Nanobody substitutions against an Oscillospiraceae HTH araC/xylS-type domain-containing protein

The target is an HTH araC/xylS-type domain-containing protein from Oscillospiraceae, possibly just one domain of it.

Target sequence: MFRKKRGINLSYPMQGFVCFSCLTYDAQPKTVKNKINKLCDEIGGEFRDALFEFVTTEKTVTEISLKHYVSETKLYNMRKKFYESWRM

Starting nanobody, numbered sequentially along the chain: QVQLVESGGGLVQPGGSLRLSCVDSRSIISTYYNNWYRQAPGKERELVAALTRSGEGFYADSVKGRFTISRDNAKNTVYLQMRDLKPEDTAVYYCNLWDSRTRRSSPWGQGTQVTVSS

In silico complex, binder last:
Amino acid sequence: MFRKKRGINLSYPMQGFVCFSCLTYDAQPKTVKNKINKLCDEIGGEFRDALFEFVTTEKTVTEISLKHYVSETKLYNMRKKFYESWRM
Amino acid sequence: QVQLVESGGGLVQPGGSLRLSCVDSRSIISTYYNNWYRQAPGKERELVAALTRSGEGFYADSVKGRFTISRDNAKNTVYLQMRDLKPEDTAVYYCNLWDSRTRRSSPWGQGTQVTVSS
Repeated sequence: MFRKKRGINLSYPMQGFVCFSCLTYDAQPKTVKNKINKLCDEIGGEFRDALFEFVTTEKTVTEISLKHYVSETKLYNMRKKFYESWRM
Repeated sequence: QVQLVESGGGLVQPGGSLRLSCVDSRSIISTYYNNWYRQAPGKERELVAALTRSGEGFYADSVKGRFTISRDNAKNTVYLQMRDLKPEDTAVYYCNLWDSRTRRSSPWGQGTQVTVSS
């Protein structure tokens, strides 16, 4: 299921932990939910809903791109920033 | 309906080990993401370990290298092996099943208490 995301300056183990923290959004405490939303707002701007869905679901980049009218390249770049910003 | 039972907690000295278990006779645990959370007094419940459906584990920085999540499919049981336990690991530990397709989690069980003190 989870695969290392090349080009992201974050270790594979931490990429995996961030991934599953986001996938299980509804089970997370308020502080983690607030972090996810804040990162999506700051990184995604007008595309924050696309970024939010991309990190909190197992939907493909293509599905998200088509639904939200956002390029796959932009989605990957936003997710890269999201992951690299997790520890701030 | 999923109904998880955690067990294996107890009182242990710093540096000790415990293995927690999580079982549900009514579900096939391997069809879900399997997760362990903990909640210390006065703190929010926090994710400590996650296990993919394929059996790969991921961990919070605070437990990395000391805790191992695993699953025995034949016993339909999820484990959390805890080693080199520290006072800050004192908490009630909960397992959780998560279905990312439907975005549903299992109800929380009662958990199992882990107390690390000398």

Every structure and outcome here is a computer prediction, and none comes from a laboratory measurement.

1. What does S100D do to the starting nanobody, the first template? Its Ser100, in CDR3, only grazes target Glu58. Prediction: The substitution is expected to destabilize the complex, so the template stays. Asp100 puts a negative charge beside Glu58, and binder Tyr33 loses its hydrogen bond to that glutamate. Repulsion probably outweighs the contacts gained elsewhere.

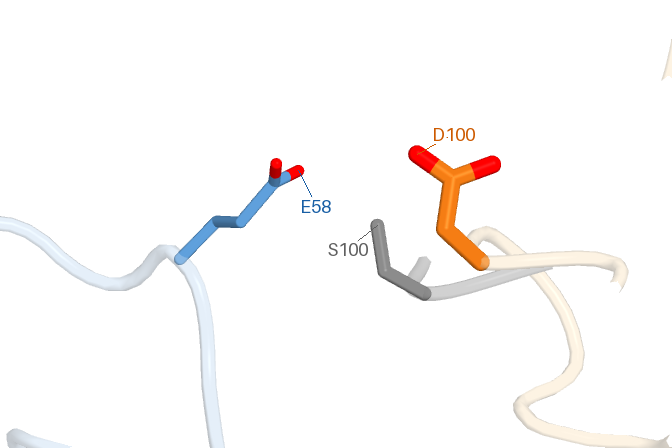
S100D near target Glu58, with the old side chain in gray, the new one in orange and target residues in blue. Throughout, dashed lines are the polar contacts of just the one model drawn; only those that persist from model to model count as bonds in the text.

2. How does Y59E+R103M fare? Binder Tyr59 in CDR2 brushes target Phe17, and Arg103 in CDR3 rests against target Thr57. Prediction: This candidate is predicted to destabilize the complex and is dropped. Glu59 and Met103 make the same contacts as the residues they replace, leaving the result unexplained.

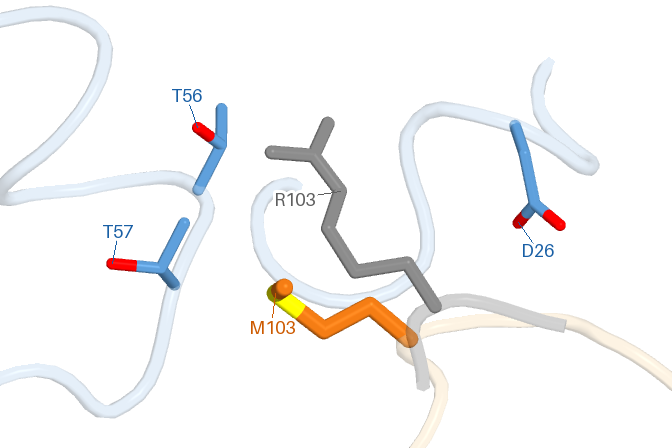
R103M with target Asp26, Thr56 and Thr57.

3. What follows from Y32S+T52S? Binder Tyr32 in CDR1 has no lasting contact with the target, while Thr52 in CDR2 lies against target Phe20. Prediction: Computed stability is essentially unchanged, and the template is kept. Ser52 still reaches Phe20 and Ser32 stays off the interface, so the tyrosine ring and the threonine methyl both appear dispensable.

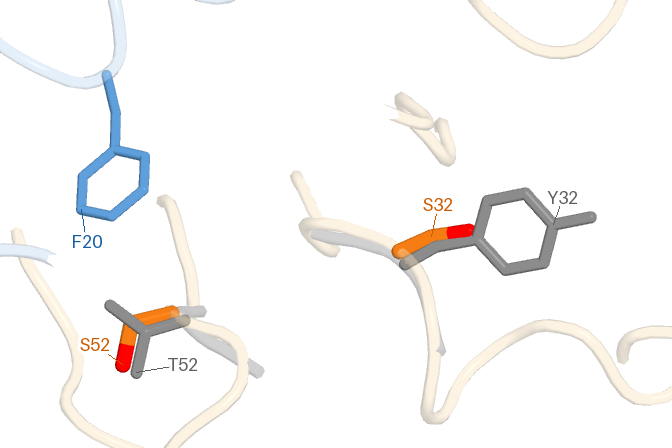
Y32S+T52S with target Phe20.

4. What is the effect of Y33L+A50K? Binder Tyr33 in CDR1 and Ala50 in CDR2 both sit against target Phe20, and Tyr33 also hydrogen-bonds to target Glu58. Prediction: The pair is predicted to destabilize the complex greatly and is discarded. No reliable binding arrangement emerges. Leucine cannot supply the hydrogen bond, and a long, charged lysine may fit poorly against Phe20, but either could be responsible.

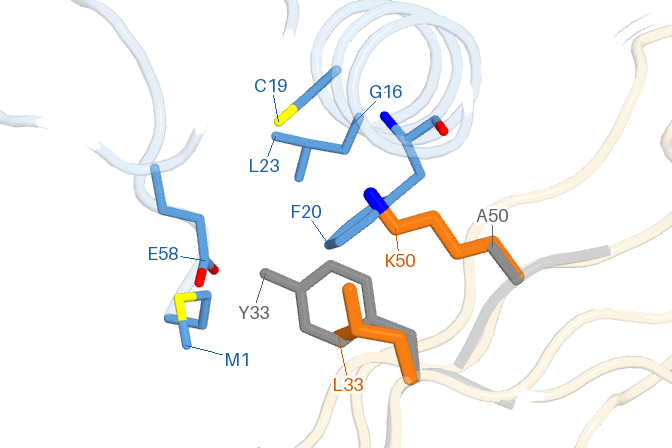
Y33L+A50K laid onto the template's pose, with target Phe20, Leu23 and Glu58.

5. What happens with F58E+W98F? Binder Phe58 in CDR2 nestles among target Phe2, Tyr12, Pro13, Gly16 and Phe20, while Trp98 in CDR3 covers target Leu23, Thr24 and Asp26. Prediction: Strong destabilization is predicted, and the template stands. The new glutamate loses Tyr12 and Pro13, Phe98 loses Asp26, and binder Glu56 lets go of Tyr12. A charge on this largely nonpolar patch is plausibly costly, though the two substitutions are not separated.

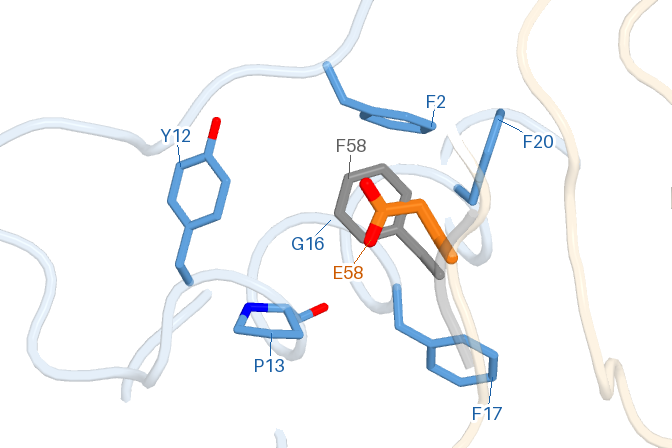
F58E with target Phe2, Tyr12, Pro13, Gly16, Phe17 and Phe20.

6. What does R103Y do? Binder Arg103 leans on Thr57 in a target loop. Prediction: It is predicted to stabilize the complex, and this candidate becomes the template. Tyr103 contacts both Thr57 and target Lys59. Elsewhere, binder Ser105 gains a hydrogen bond to target Asp26, Trp108 meets target Ala27, and Tyr33 settles against target Glu58. The benefit may come from removing a positive charge near Lys59, or from how the surrounding residues resettle.

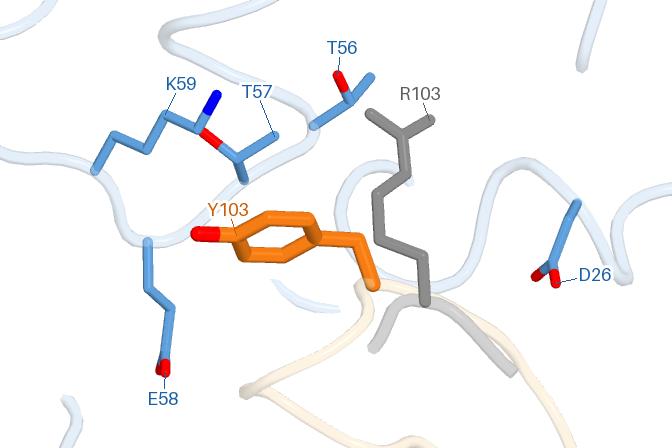
R103Y with target Asp26, Thr56, Thr57, Glu58 and Lys59.

7. How does the complex respond to F58G? In the current template, binder Phe58 contacts target Tyr12, Pro13, Gly16 and Phe20. Prediction: Glycine is expected to destabilize it greatly and is not adopted. Gly58 only skims the helix, and binder Glu56 loses its hold on Tyr12. Without the ring, a hydrophobic patch is probably left uncovered.

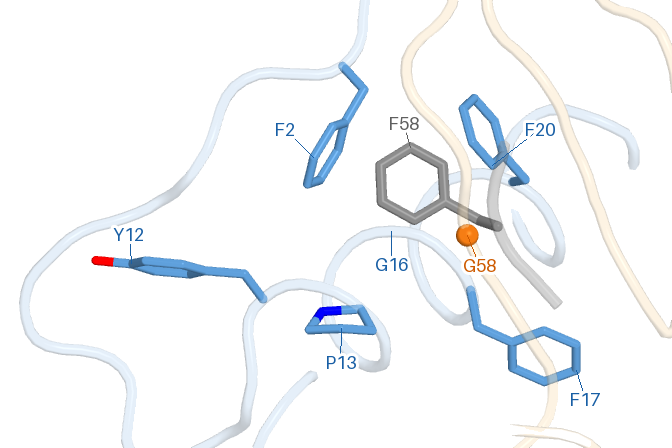
F58G with target Tyr12, Pro13, Gly16, Phe17 and Phe20.

8. What comes of E56A+S105H? Binder Glu56 in CDR2 touches and hydrogen-bonds to target Tyr12. Ser105 in CDR3 bonds to target Asp26 through both backbone and side chain. Prediction: Together they are predicted to destabilize the complex severely, so neither is kept. Ala56 has no persistent contact. His105 presses against Asp26 and target Ala27 and still bonds to Asp26, but the backbone bond is gone. Either polar loss could matter.

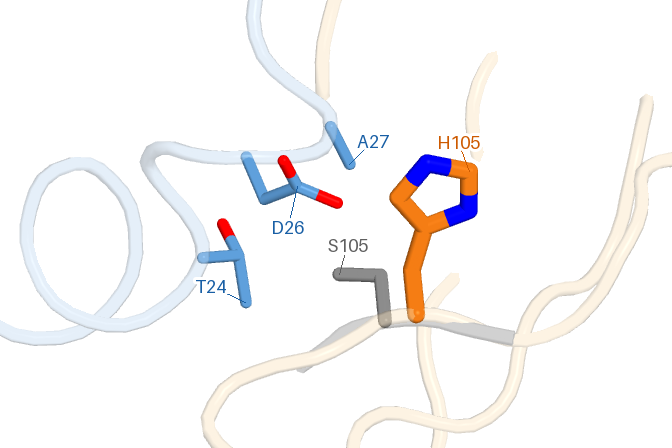
S105H with target Thr24, Asp26 and Ala27.

9. What about S105H alone? It replaces the serine bonded to target Asp26 while leaving binder Glu56 on target Tyr12. Prediction: It is predicted to destabilize the complex, less than the pair does, and is also dropped. His105 keeps the backbone bond and lies against Asp26 and Ala27 but lacks the side-chain bond, which the small hydroxyl seems better placed to make. The comparison suggests that E56A adds a cost of its own.

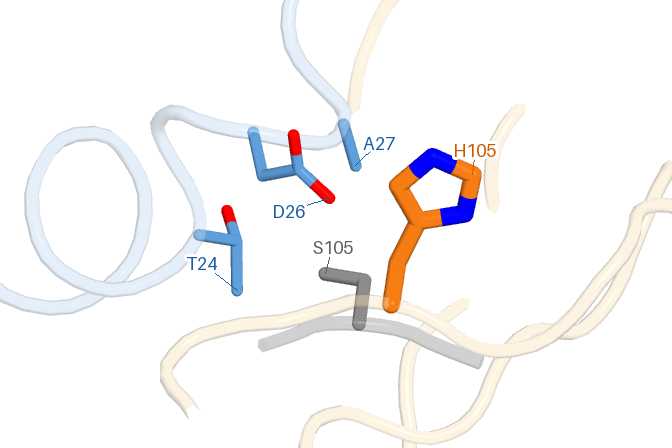
S105H on its own, with target Thr24, Asp26 and Ala27.

10. How does Y33W+F58A fare? Binder Tyr33 contacts target Phe20, Leu23 and Glu58, with hydrogen bonds to Glu58 and the backbone of target Met1. Binder Phe58 covers the patch from target Tyr12 to Phe20. Prediction: The model has this pair sharply destabilizing the complex, and the template remains. Trp33 keeps Phe20 and Leu23 but neither hydrogen bond, while Ala58 reaches only Gly16 and Phe17. Given the glycine result, losing the phenylalanine ring could suffice, so the effect of tryptophan is uncertain.

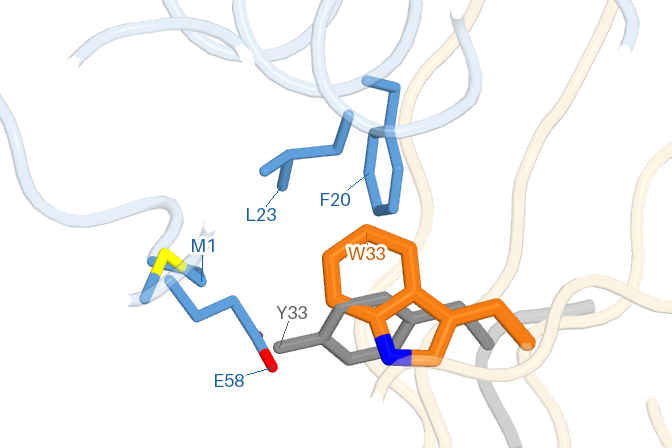
Y33W with target Met1, Phe20, Leu23 and Glu58.

11. What does W98Y+Y103R do? Binder Trp98 contacts target Leu23, Thr24 and Glu58 and hydrogen-bonds to the Leu23 backbone. Binder Tyr103 rests on target Thr57 and Lys59. Prediction: Modelled stability stays about level, and the template is retained. Tyr98 preserves the backbone bond and the contacts with Leu23 and Thr24. Arg103 gives up Lys59, while binder Arg53 gains a salt bridge to target Glu58. That bridge, or Tyr98 itself, may offset the return to arginine.

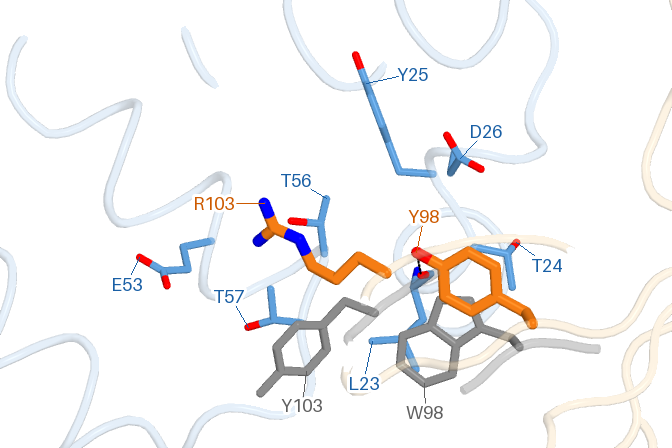
W98Y+Y103R with target Leu23, Thr24, Asp26, Thr56 and Thr57.

12. What is the effect of F58L? It puts a branched hydrophobic side chain where the binder's ring meets target Tyr12, Pro13, Gly16 and Phe20. Prediction: Leucine is predicted to destabilize the complex greatly and is set aside. It contacts target Phe2, Gly16, Phe17 and Phe20 but misses Tyr12 and Pro13, and binder Tyr37 loses a hydrogen bond to target Thr24. The site seems to need the reach and flat shape of a ring as well as hydrophobicity.

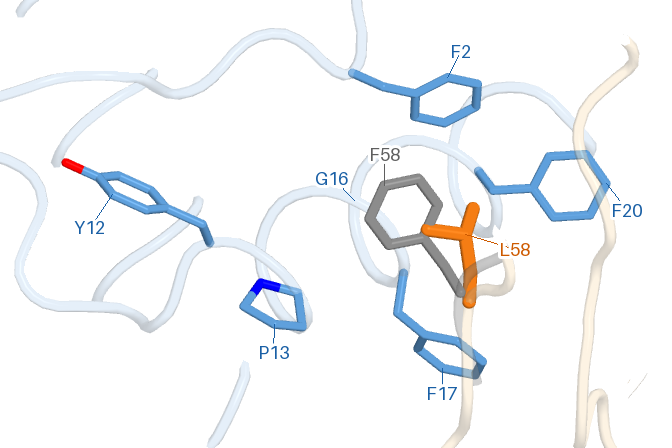
F58L with target Phe2, Tyr12, Pro13, Gly16, Phe17 and Phe20.

13. What follows from E56F+Y103H? Binder Glu56 hydrogen-bonds to target Tyr12, and Tyr103 spans target Thr57 and Lys59. Prediction: Destabilization of the complex is expected, leaving the template in place. Phe56 lies against Tyr12 without a hydrogen bond, and His103 retains only Thr57. The missing bond would fit the E56A result, but the histidine may also contribute.

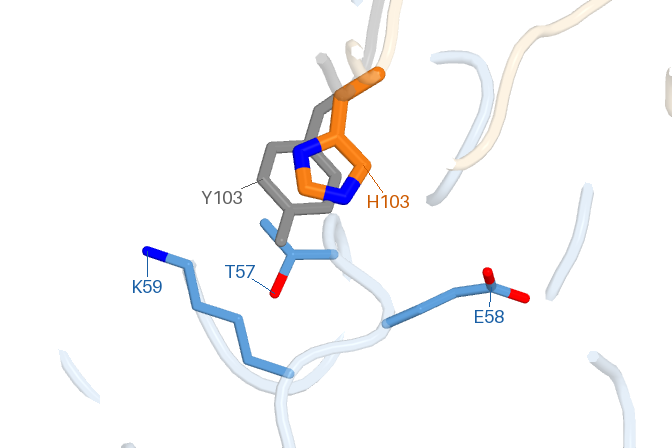
Y103H with target Thr57, Glu58 and Lys59.

14. What happens with E56Q+S105G? These replace the binder's hydrogen-bond partners for target Tyr12 and Asp26, respectively. Prediction: The candidate is predicted to destabilize the complex strongly and is not carried forward. Gln56 still bonds to Tyr12 and adds a bond to the backbone of target Phe2. Gly105 has no lasting contact, and binder Trp108 leaves target Ala27. Losing the link to Asp26 is a plausible cause, though the glutamate's charge could also count.

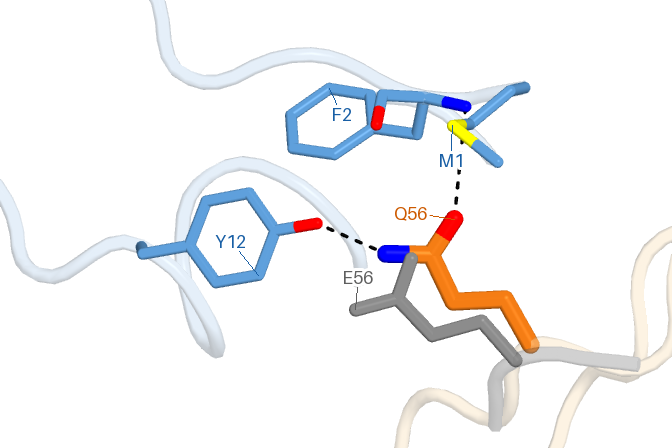
E56Q with target Met1, Phe2 and Tyr12.

15. How does F58T fare? A small polar residue replaces the binder ring that lies across target Tyr12, Pro13, Gly16 and Phe20. Prediction: Threonine is computed to destabilize the complex greatly, so phenylalanine stays. Thr58 touches Gly16 and Phe17 and hydrogen-bonds to the Phe17 backbone, while binder Glu56 loses Tyr12. The new bond apparently cannot replace broad aromatic packing.

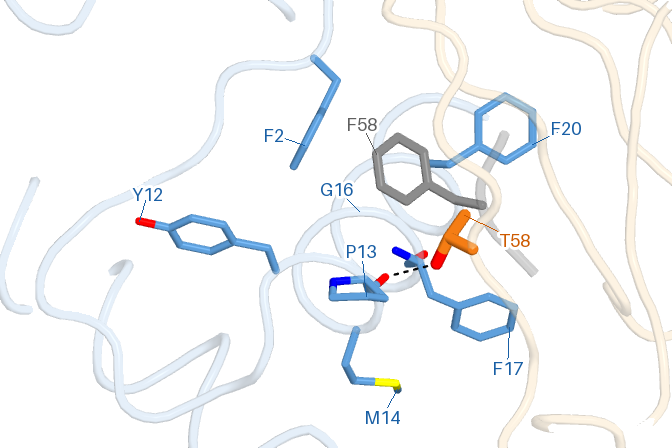
F58T with target Tyr12, Pro13, Gly16, Phe17 and Phe20.

16. What does N34P+D99N do? Neither binder Asn34 in CDR1 nor Asp99 in CDR3 holds a lasting contact with the target. Prediction: The pair is predicted to stabilize the complex and becomes the template. Both new residues stay off the interface, although framework Tyr37 now lies against target Ala27 and Gln28. Direct contacts do not explain the gain. Proline may restrict the backbone, or removing a charge may alter CDR3, and neither is tested alone.

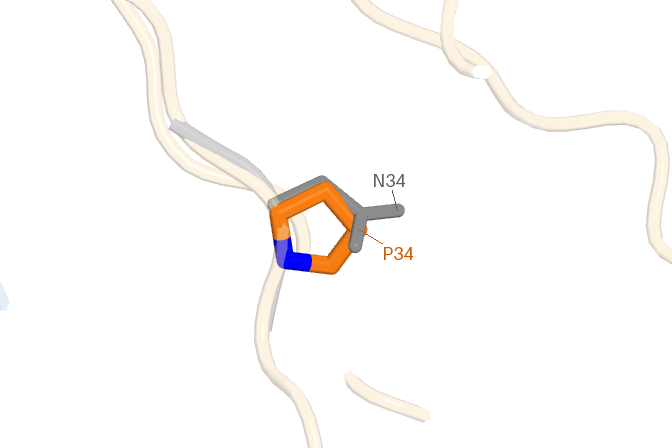
N34P, with no target residue close enough to be drawn.

17. What comes of L51G+Y103S? Binder Leu51 in CDR2 just grazes target Phe20, and Tyr103 rests on target Thr57 and Lys59. Prediction: This candidate is expected to stabilize the complex and takes over as the template. Gly51 still grazes Phe20, and Ser103 only brushes target Asp26, Thr56 and Thr57. Binder Ser100 now hydrogen-bonds to target Glu58, and binder Phe58 adds target Phe17. Smaller side chains may let the loops settle closer, but the credit cannot be divided.

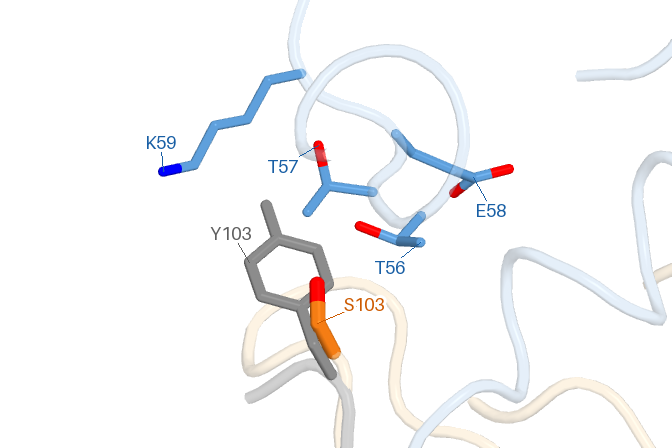
Y103S with target Thr56, Thr57, Glu58 and Lys59.

The best design overall is candidate 17, which carries N34P+L51G+D99N+R103S relative to the start. It is predicted to form a far more stable complex, with a confidently modelled interface.

Final sequence: QVQLVESGGGLVQPGGSLRLSCVDSRSIISTYYPNWYRQAPGKERELVAAGTRSGEGFYADSVKGRFTISRDNAKNTVYLQMRDLKPEDTAVYYCNLWNSRTSRSSPWGQGTQVTVSS

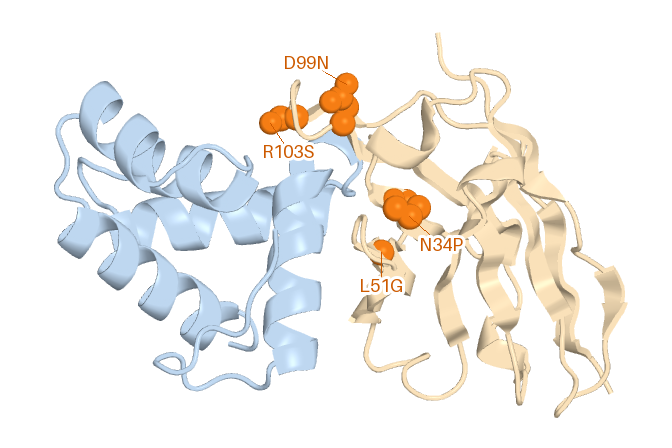
The whole final complex, with the target in pale blue, the binder in pale orange and side chains that differ from the start as orange spheres.

What does this target want from a binder? Above all, the predictions favor phenylalanine at binder position 58, spread across target Phe2, Tyr12, Pro13, Gly16, Phe17 and Phe20. Glycine, leucine and threonine each carry a large predicted cost there. Binder Tyr33, Ala50 and a small residue at 52 surround target Phe20, and an aromatic residue at 98, tryptophan or possibly tyrosine, covers target Leu23 and Thr24.

Around this core, the predictions favor hydrogen bonds from binder Glu56 to target Tyr12, from Ser105 to target Asp26, and from Tyr33 and Ser100 to target Glu58. Framework Tyr37, Glu44, Leu47 and Trp108 also contact the target, though they are never varied. Position 103 does not seem to need bulk, and Pro34, Gly51, Asn99 and Ser103 are supported only in the pairs tested. The predictions argue against a negative charge beside target Glu58, trading hydrogen bonds for bulkier contacts and, less certainly, placing lysine against target Phe20.